# Reshaping a nanobody against a DUF1934 family protein

The starting design is a 119-residue nanobody modelled against the strands and adjoining loops of its target, a DUF1934 family protein from Macrococcus.

Target sequence: MNVWVTTEQKVDQNNEVKTYRNEVEGTLKQRRVPYISYTEVLDAEQVEVRVKMDIEGIRITRHGAIRMDFLFVYGTTTQNVYTTPAGRSVMDVTTTKLDYKAWDSGGRLVIHYKLSEHGADLGQFKYQLDYKEITI

Starting nanobody: EVQLVESGGGVVQPGGSLRLSCAASGFILSNYIMYWYRQAAGIERELIASIFISGIINYVDSVKGRFTISRDNSENTMYLQMNSLRAEDTGLYYCATIRFLGLFVEDVWGQGTLVTVSS

Co-folded model of the target and the binder:
């Protein structure tokens, strides 16, 4: 199913709050779990994003120059691998809110989380993904 | 607000040494992955050294044993000590970082400092 995907990332770092928005066409597939795919363009690079709404949690992967595979589990700190030009490392993700609602023509995913690496606080984040069926 | 400023470049003879500095403002340098890149004329930028948040350090083979990356958290500054310099090390040297903005990442680059190795 073709969908309009709207993403909003609120970033609380260095005593500043910034909001990043994107709107793009993507796909929703209903396999074992709901699965959204879309492509973002950042500085002329294509970034492939996949969002899986699993029973265990929400898994989001980004495939670009930086590769990220993050699992969000409510009330839990997960250890998640990312890959940069310099190599692989691990990011701690603490999920403080995780809410997914779906209806006939769309859905909304909300994730509140914190990032850290070896005790270094990288900030607090609020992610929202909305999708709507594209009708002809 | 978020800036990286390189300094310490100059002209040096082969076999000489230089110490580059990368001063960060608007963020705590040790909370991010820091990189040194270089660019020779007519060539793409190449990664030469990196230091992870964890403190793990990587070098490319061409600089291993000659270059040393370090950081000083009290000065919010990263360094590149370059020893046994060669003509092929001539180029513009950049420091860079990757900021994690949640599921979004942002690159920050300095303006570069020129290193010339010539007799």
């Amino acid at each position: 199913m073709n969908v309009w995907v709207t993403t909003e990332q609120k970033v609380d770092q260095n005593n500043e709050v910034k909001t990043y928005r994107n709107e793009v066409e993507g796909t929703l597939k209903q396999r074992r779990v709901p699965y959204i795919s879309y492509t973002e363009v950042l500085d002329a690079e294509q970034v492939e994003v996949r969002v899986k709404m699993d029973i265990e949690g929400i898994r989001i992967t980004r495939h670009g120059a930086i590769r990220m595979d993050f699992l969000f589990v409510y009330g839990t700190t997960t250890q998640n691998v990312y890959t940069t030009p310099a190599g692989r490392s691990v990011m701690d993700v603490t999920t403080t809110k995780l809410d997914y609602k779906a209806w006939d023509s769309g859905g909304r995913l909300v994730i509140h989380y914190k990032l850290s690496e070896h005790g270094a606080d990288l900030g607090q984040f609020k992610y929202q993904l909305d999708y709507k069926e594209i009708t002809i | 607000e978020v800036q990286l400023v390189e300094s310490g470049g100059g002209v040096v003879q082969p076999g000489g040494s230089l110490r580059l500095s990368c001063a960060a403002s608007g963020f705590i340098l040790s909370n991010y992955i820091m990189y040194w890149y270089r660019q020779a004329a007519g060539i793409e930028r190449e990664l030469i050294a990196s230091i992870f948040i964890s403190g793990i350090i990587n070098y490319v083979d061409s600089v291993k044993g000659r270059f040393t990356i370090s950081r000083d958290n009290s000065e919010n500054t990263m360094y590149l000590q370059m020893n046994s310099l060669r003509a092929e090390d001539t180029g513009l040297y950049y420091c860079a970082t990757i900021r994690f903005l949640g599921l979004f990442v942002e690159d920050v680059w300095g303006q570069g400092t020129l290193v010339t190795v010539s007799s």

Numbering is sequential along each chain and follows no antibody scheme. The nanobody's third binding loop, CDR3, lies against the target's strands. Its L103 nestles among target I60, F70, F72 and Y127, with backbone hydrogen bonds to target Q9, R62 and Y113. Nearby, binder F100 meets target Y82 and M91, and binder L101 meets target V11 and Y20. CDR1, CDR2 and framework residue L47 gather around the target's P85–A86 loop, while CDR2 also reaches target E117 and H118.

All structures and binding effects here are computed, and would need confirming by experiment.

## S50→W

Which way does S50→W shift affinity for the target?

Neither way; predicted affinity is about the same. In CDR2, serine only grazes target A86, whereas tryptophan rests against it. However, binder F52 loses target S89 and binder S54 loses target H118, so the gain and losses may cancel. The starting design stays.

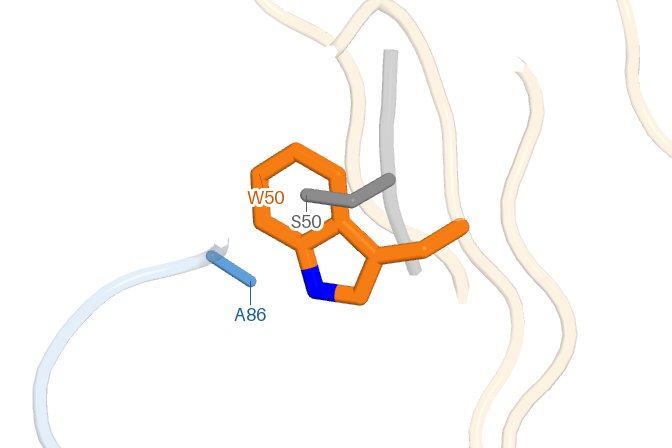
S50→W beside target A86, with the old side chain gray, the new one orange and target residues blue. In every panel, a dashed line is a polar contact in that particular model; the text goes by what most predictions agree on, which may be fewer bonds.

## S54→L and G102→N

Could you tell me whether S54→L with G102→N improves affinity?

No, predicted affinity drops. Beforehand, binder S54 touches target H118, and G102 in CDR3 lightly brushes target Q9, M68, Y113, L115 and F125. The variant cannot be placed reliably, so its contacts are unknown. Asparagine may not fit where glycine does, but neither substitution is tested alone. Both are discarded.

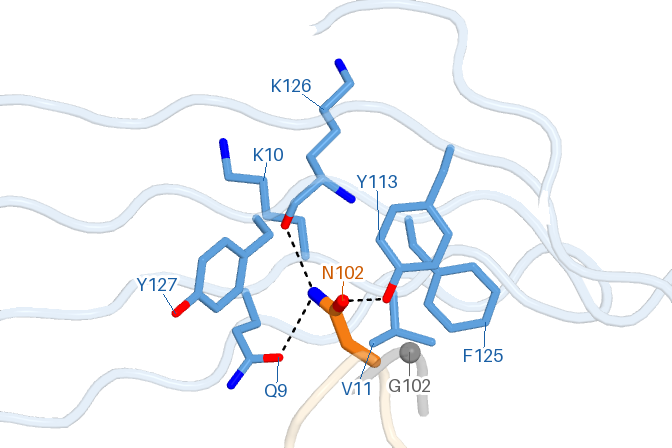
G102→N with target residues including Q9, V11, Y113, F125 and Y127.

## Y35→F and F100→R

Would I regret ordering Y35→F with F100→R?

Probably; modelled binding gets worse. Y35 in CDR1 starts out hydrogen-bonded to target T84 and leaning on A86. F100 in CDR3 lies against target Y82 and M91, its backbone bonded to Q13. The variant yields no trustworthy arrangement to inspect. Removing the tyrosine hydroxyl could hurt, as could putting a charge on a largely nonpolar patch. Neither substitution is kept.

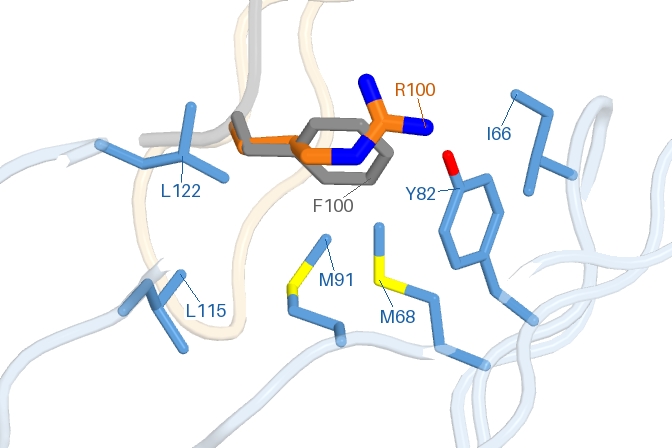
F100→R with target I66, M68, Y82, M91, L115 and L122.

## S54→Y

True or false: the S54→Y variant and the best design so far bind about equally?

True, according to the prediction. Tyrosine retains serine's contact with target H118 and adds target E117, while binder D107 comes near target E45, another negative charge. That repulsion might offset the added contact. The position seems to have room for a ring, but serine stays.

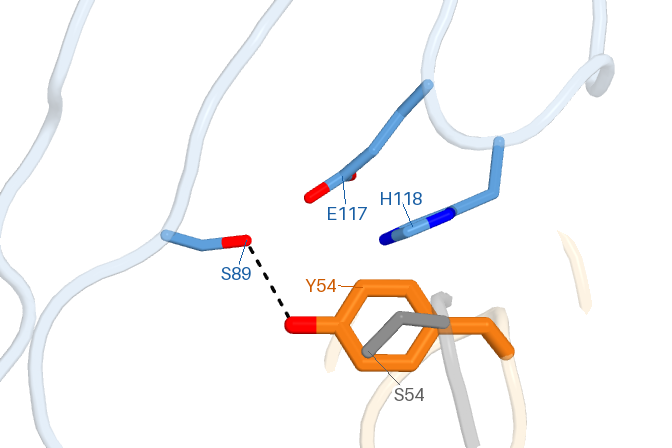
S54→Y with target S89, E117 and H118.

## F104→L

In which direction does F104→L move affinity?

Upward; affinity is predicted to rise. Phenylalanine at this CDR3 position touches target Y20 and L42, and leucine keeps only Y20. The contacts alone do not explain the gain, though a smaller nonpolar side chain may settle more easily here. This variant becomes the best design so far.

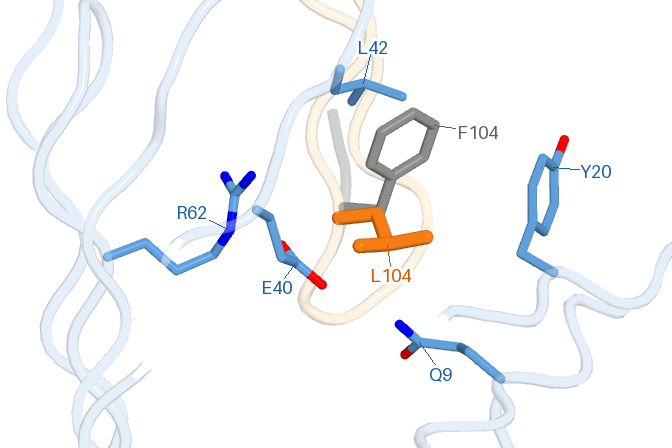
F104→L with target Q9, Y20, E40, L42 and R62.

## L103→F

Can you say whether L103→F improves affinity?

No, computed affinity falls. Binder L103 sits against target I60, F72 and Y127, its backbone bonded to Q9, R62 and Y113. Phenylalanine exchanges target F72 for F70 and retains only the bond to Y113. Binder L104 also loses target Y20, and binder R99 and E106 approach the like-charged target K18 and D43, respectively. The larger ring probably pushes the loop's backbone away from its partners, and leucine is retained.

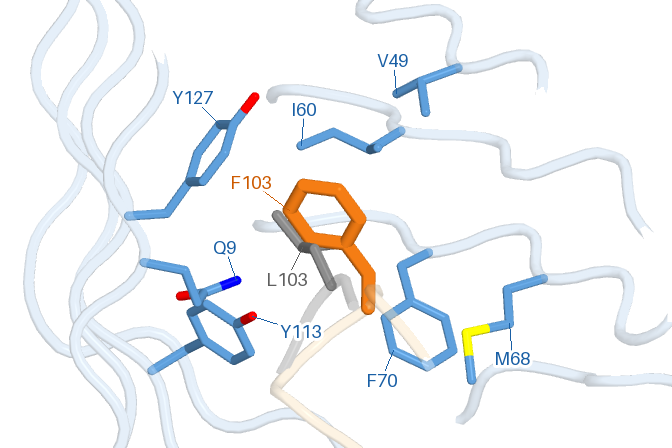
L103→F with target residues including Q9, I60, F70, Y113 and Y127.

## Y32→P and I53→V

Is the pairing of Y32→P and I53→V something I'd regret, binding-wise?

No, it greatly improves predicted binding. In CDR1, Y32 scarcely reaches target Q13, whereas proline sits against target L122. In CDR2, valine keeps isoleucine's contact with target E117. Binder I33 and F52 lose contact with target Y82 and A86, respectively. Proline may stiffen CDR1 while offering the target leucine a nonpolar surface, but the credit cannot be divided between the substitutions. Both are carried forward.

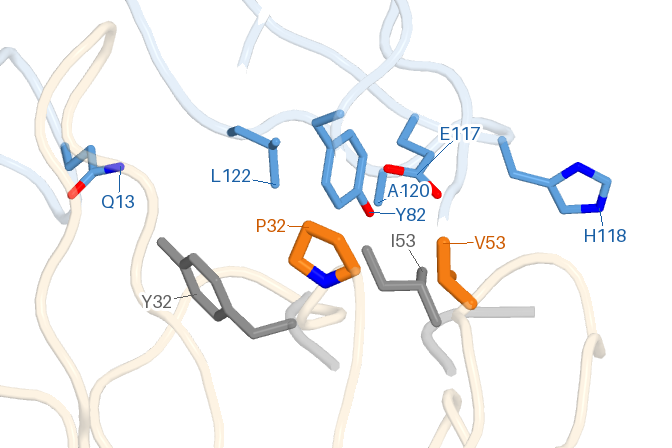
Y32→P and I53→V with target Q13, Y82, E117, H118, A120 and L122.

## F27→Y

The F27→Y variant binds about as well as the best design so far: true or false?

True; the two are predicted to bind about equally. Phenylalanine in CDR1 only skims target N14, and tyrosine makes fuller contact. A hydroxyl is chemically compatible with this polar loop residue, but brings no evident advantage. F27 stays.

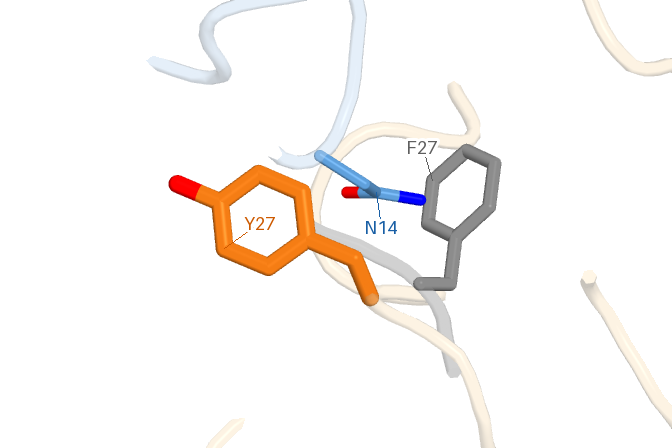
F27→Y beside target N14.

## G26→L and V53→R

Where does affinity go with G26→L and V53→R?

Downward, in the prediction. Binder G26 makes a backbone hydrogen bond to target N14, while leucine finds no lasting contact. Arginine at binder position 53 touches target A120 instead of E117, forming no salt bridge with that glutamate. Binder I98 also loses target T84. Glycine may permit a backbone shape that leucine resists, although either substitution could be responsible. Neither is kept.

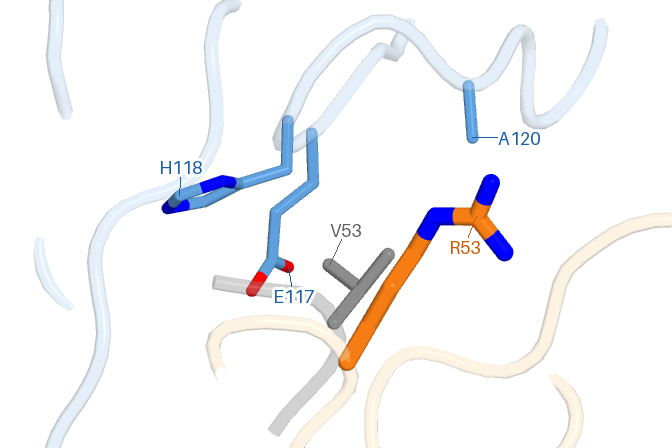
V53→R with target E117, H118 and A120.

## I98→N

Would you tell me whether I98→N improves affinity?

Yes, modelled affinity improves. Isoleucine in CDR3 touches target I66 and T84; asparagine keeps only I66. Elsewhere, binder Y35 and L47 gain target P85, and binder F52 shifts from target G87 to A86. Replacing the bulky nonpolar side chain may let this target loop settle closer to the nanobody. N98 joins the best design so far.

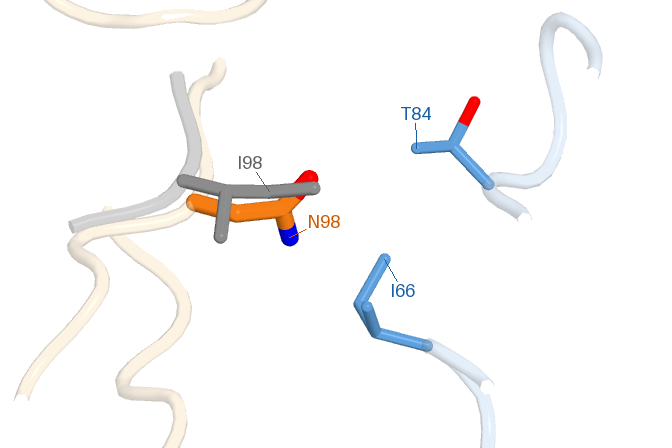
I98→N with target I66 and T84.

## L29→T and F52→I

Would I be sorry to have ordered L29→T with F52→I?

Probably; predicted binding is far worse. Binder L29 touches target D121 and L122. Threonine keeps L122, adds target Q13 and hydrogen-bonds to target N14, while binder I33 gains target T84. But where binder F52 covers target Y82, A86 and S89, isoleucine makes only glancing contacts. Losing the broad ring plausibly outweighs the new bonds, though this variant cannot separate the two effects. Both substitutions are dropped.

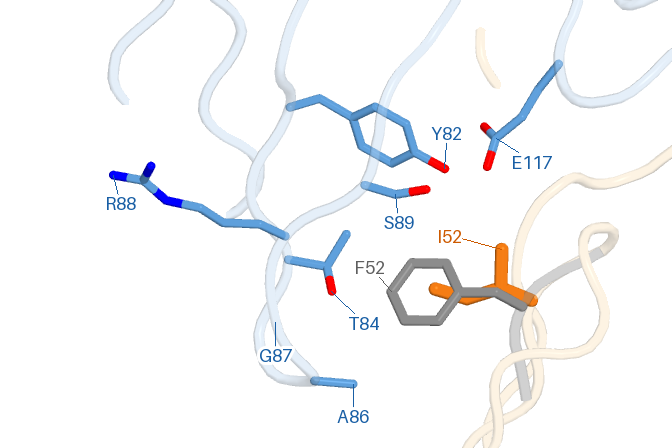
F52→I with target residues including Y82, A86, S89 and E117.

## N98→L and V105→I

True or false: N98→L with V105→I leaves binding about where it is?

False; the variant is expected to bind worse. Leucine touches target I66 just as asparagine does, and isoleucine adds target M68 to valine's contacts with R62 and I66. Yet binder Y35 and L47 lose target P85, and binder F52 loses target A86. These are the contacts that arrive with N98, suggesting again that a bulky nonpolar residue there disturbs the loop's fit. V105→I may also contribute, and neither is kept.

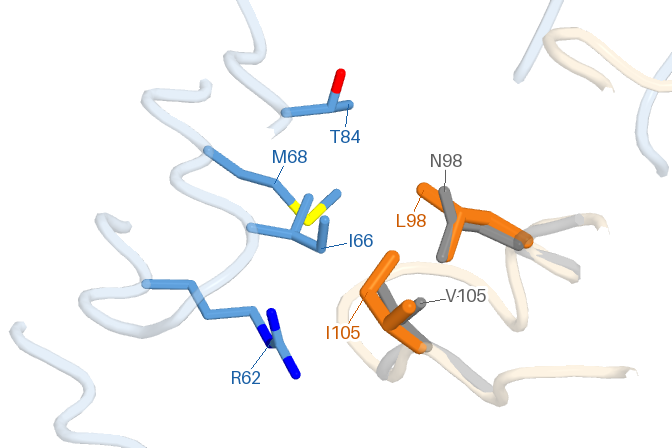
N98→L and V105→I with target R62, I66, M68 and T84.

## L104→I

Which way would you expect L104→I to shift affinity?

Neither way; computed affinity is roughly unchanged. Isoleucine keeps leucine's contacts with target Q9 and Y20 but gives up E40. Binder L103 loses target F72, while binder E106 escapes the like charge of target D43. Either aliphatic side chain appears to suit this site, and L104 stays.

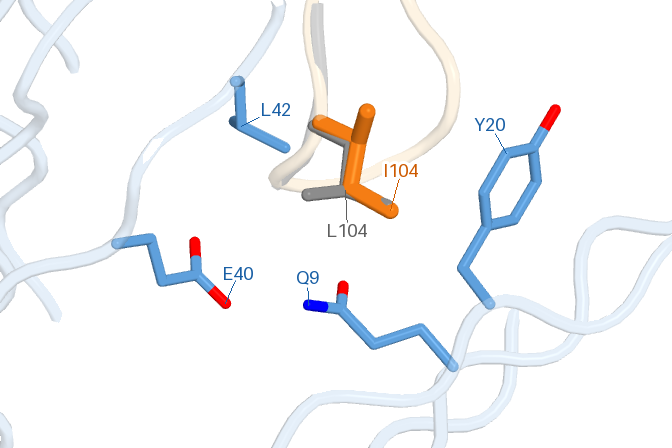
L104→I with target Q9, Y20, E40 and L42.

## Y35→W

May I ask whether Y35→W improves affinity?

No, predicted affinity drops sharply. Tyrosine lies against target P85 and A86, whereas tryptophan meets A86 and G87. Binder L47 loses target P85, binder F52 loses target A86, and binder N58 loses its hydrogen bond to the A86 backbone. The larger ring seems to pry the target loop away from several partners at once. Y35 is retained.

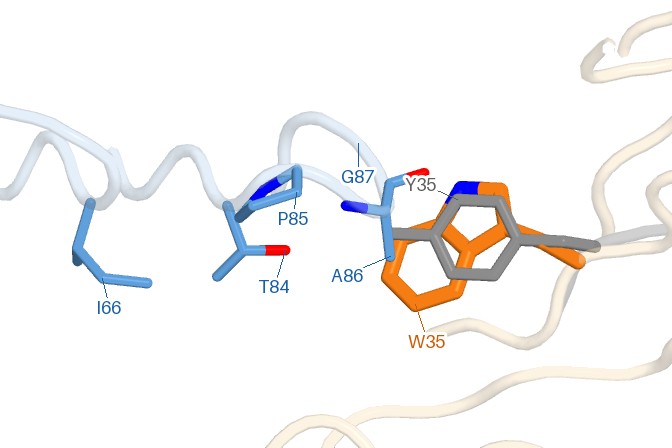
Y35→W with target I66, T84, P85, A86 and G87.

## S30→K and I33→R

Binding-wise, would I regret choosing S30→K and I33→R?

Probably; modelled binding is much weaker. Both CDR1 positions touch the target only lightly, before and after. Serine brushes target A120 and L122, and lysine N14, A120 and D121; isoleucine brushes target T84 and A86, and arginine only T84. Although binder L103 gains a backbone bond to target Q9, binder P32 loses target L122, and binder Y35 and L47 lose target P85. One or both long, charged side chains may unsettle their neighbours. Neither is carried forward.

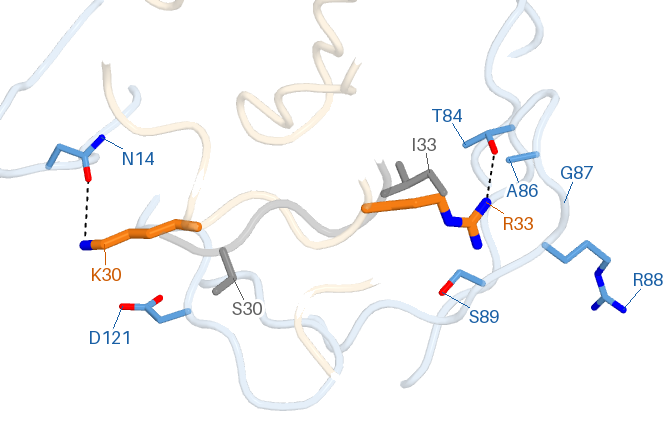
S30→K and I33→R with target residues including N14, T84, A86 and D121.

## F52→S

The F52→S variant and the best design so far bind about equally: true or false?

False; the variant is predicted to bind far worse. Phenylalanine spans target Y82, A86 and S89, while serine holds no stable contact. Binder P32 also loses target L122, binder Y35 loses target A86, and binder R99 loses its hydrogen bond to target Q13. This single substitution supports the idea that the ring braces the wider interface. F52 stays.

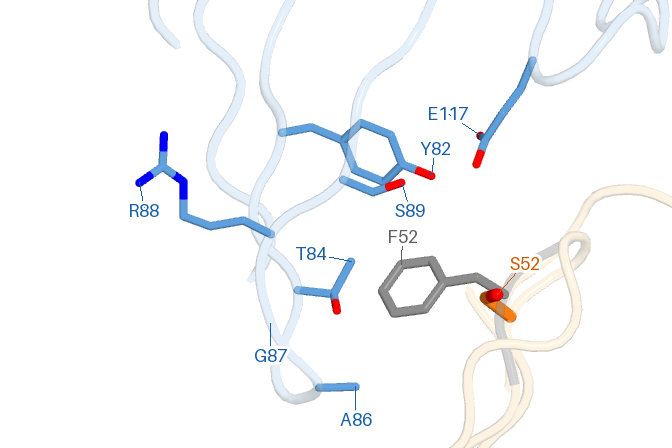
F52→S with target residues including Y82, A86, S89 and E117.

## The resulting design

The best design overall carries Y32→P, I53→V, I98→N and F104→L. It is predicted to bind far better than the starting nanobody, and its interface is modelled with confidence.

Final sequence: EVQLVESGGGVVQPGGSLRLSCAASGFILSNPIMYWYRQAAGIERELIASIFVSGIINYVDSVKGRFTISRDNSENTMYLQMNSLRAEDTGLYYCATNRFLGLLVEDVWGQGTLVTVSS

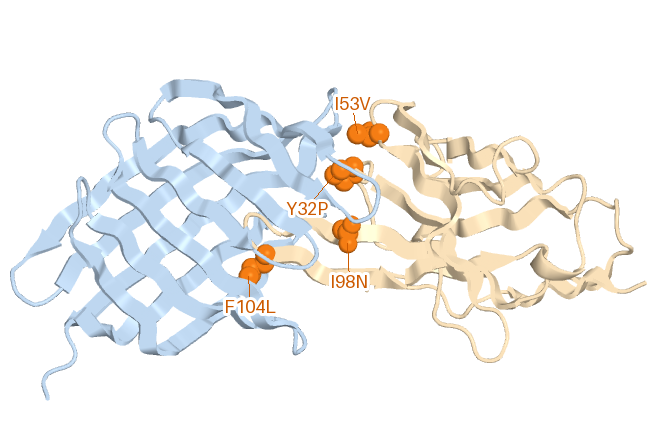
The whole final complex, with the target pale blue, the binder pale orange and the side chains that differ from the start as orange spheres.

## What does this target want from a binder?

The predictions favor a largely nonpolar CDR3 tip against the target's strands. Binder F100, L101, L103 and V105 supply the surface, while backbone hydrogen bonds reach target Q13, R62 and Y113. Fit appears to matter more than bulk: leucine is preferred to phenylalanine at binder positions 103 and 104, and isoleucine also serves at 104.

Around the target's P85–A86 loop, they favor tyrosine at binder position 35, phenylalanine at 52 and the polar asparagine at 98, supported by binder L47 and N58. Toward target L122 and E117, they favor the compact binder pair P32 and V53, tested only together.

They argue most clearly against enlarging binder position 35 to tryptophan or stripping the ring from 52. Variants that replace binder G26 or G102, or add positive charge at 30, 33, 53 or 100, also fare worse, though always with a second substitution present. Larger aromatic side chains at binder positions 27, 50 and 54 add local contact without a predicted gain, so a new contact is best judged alongside what happens to the rest of the interface.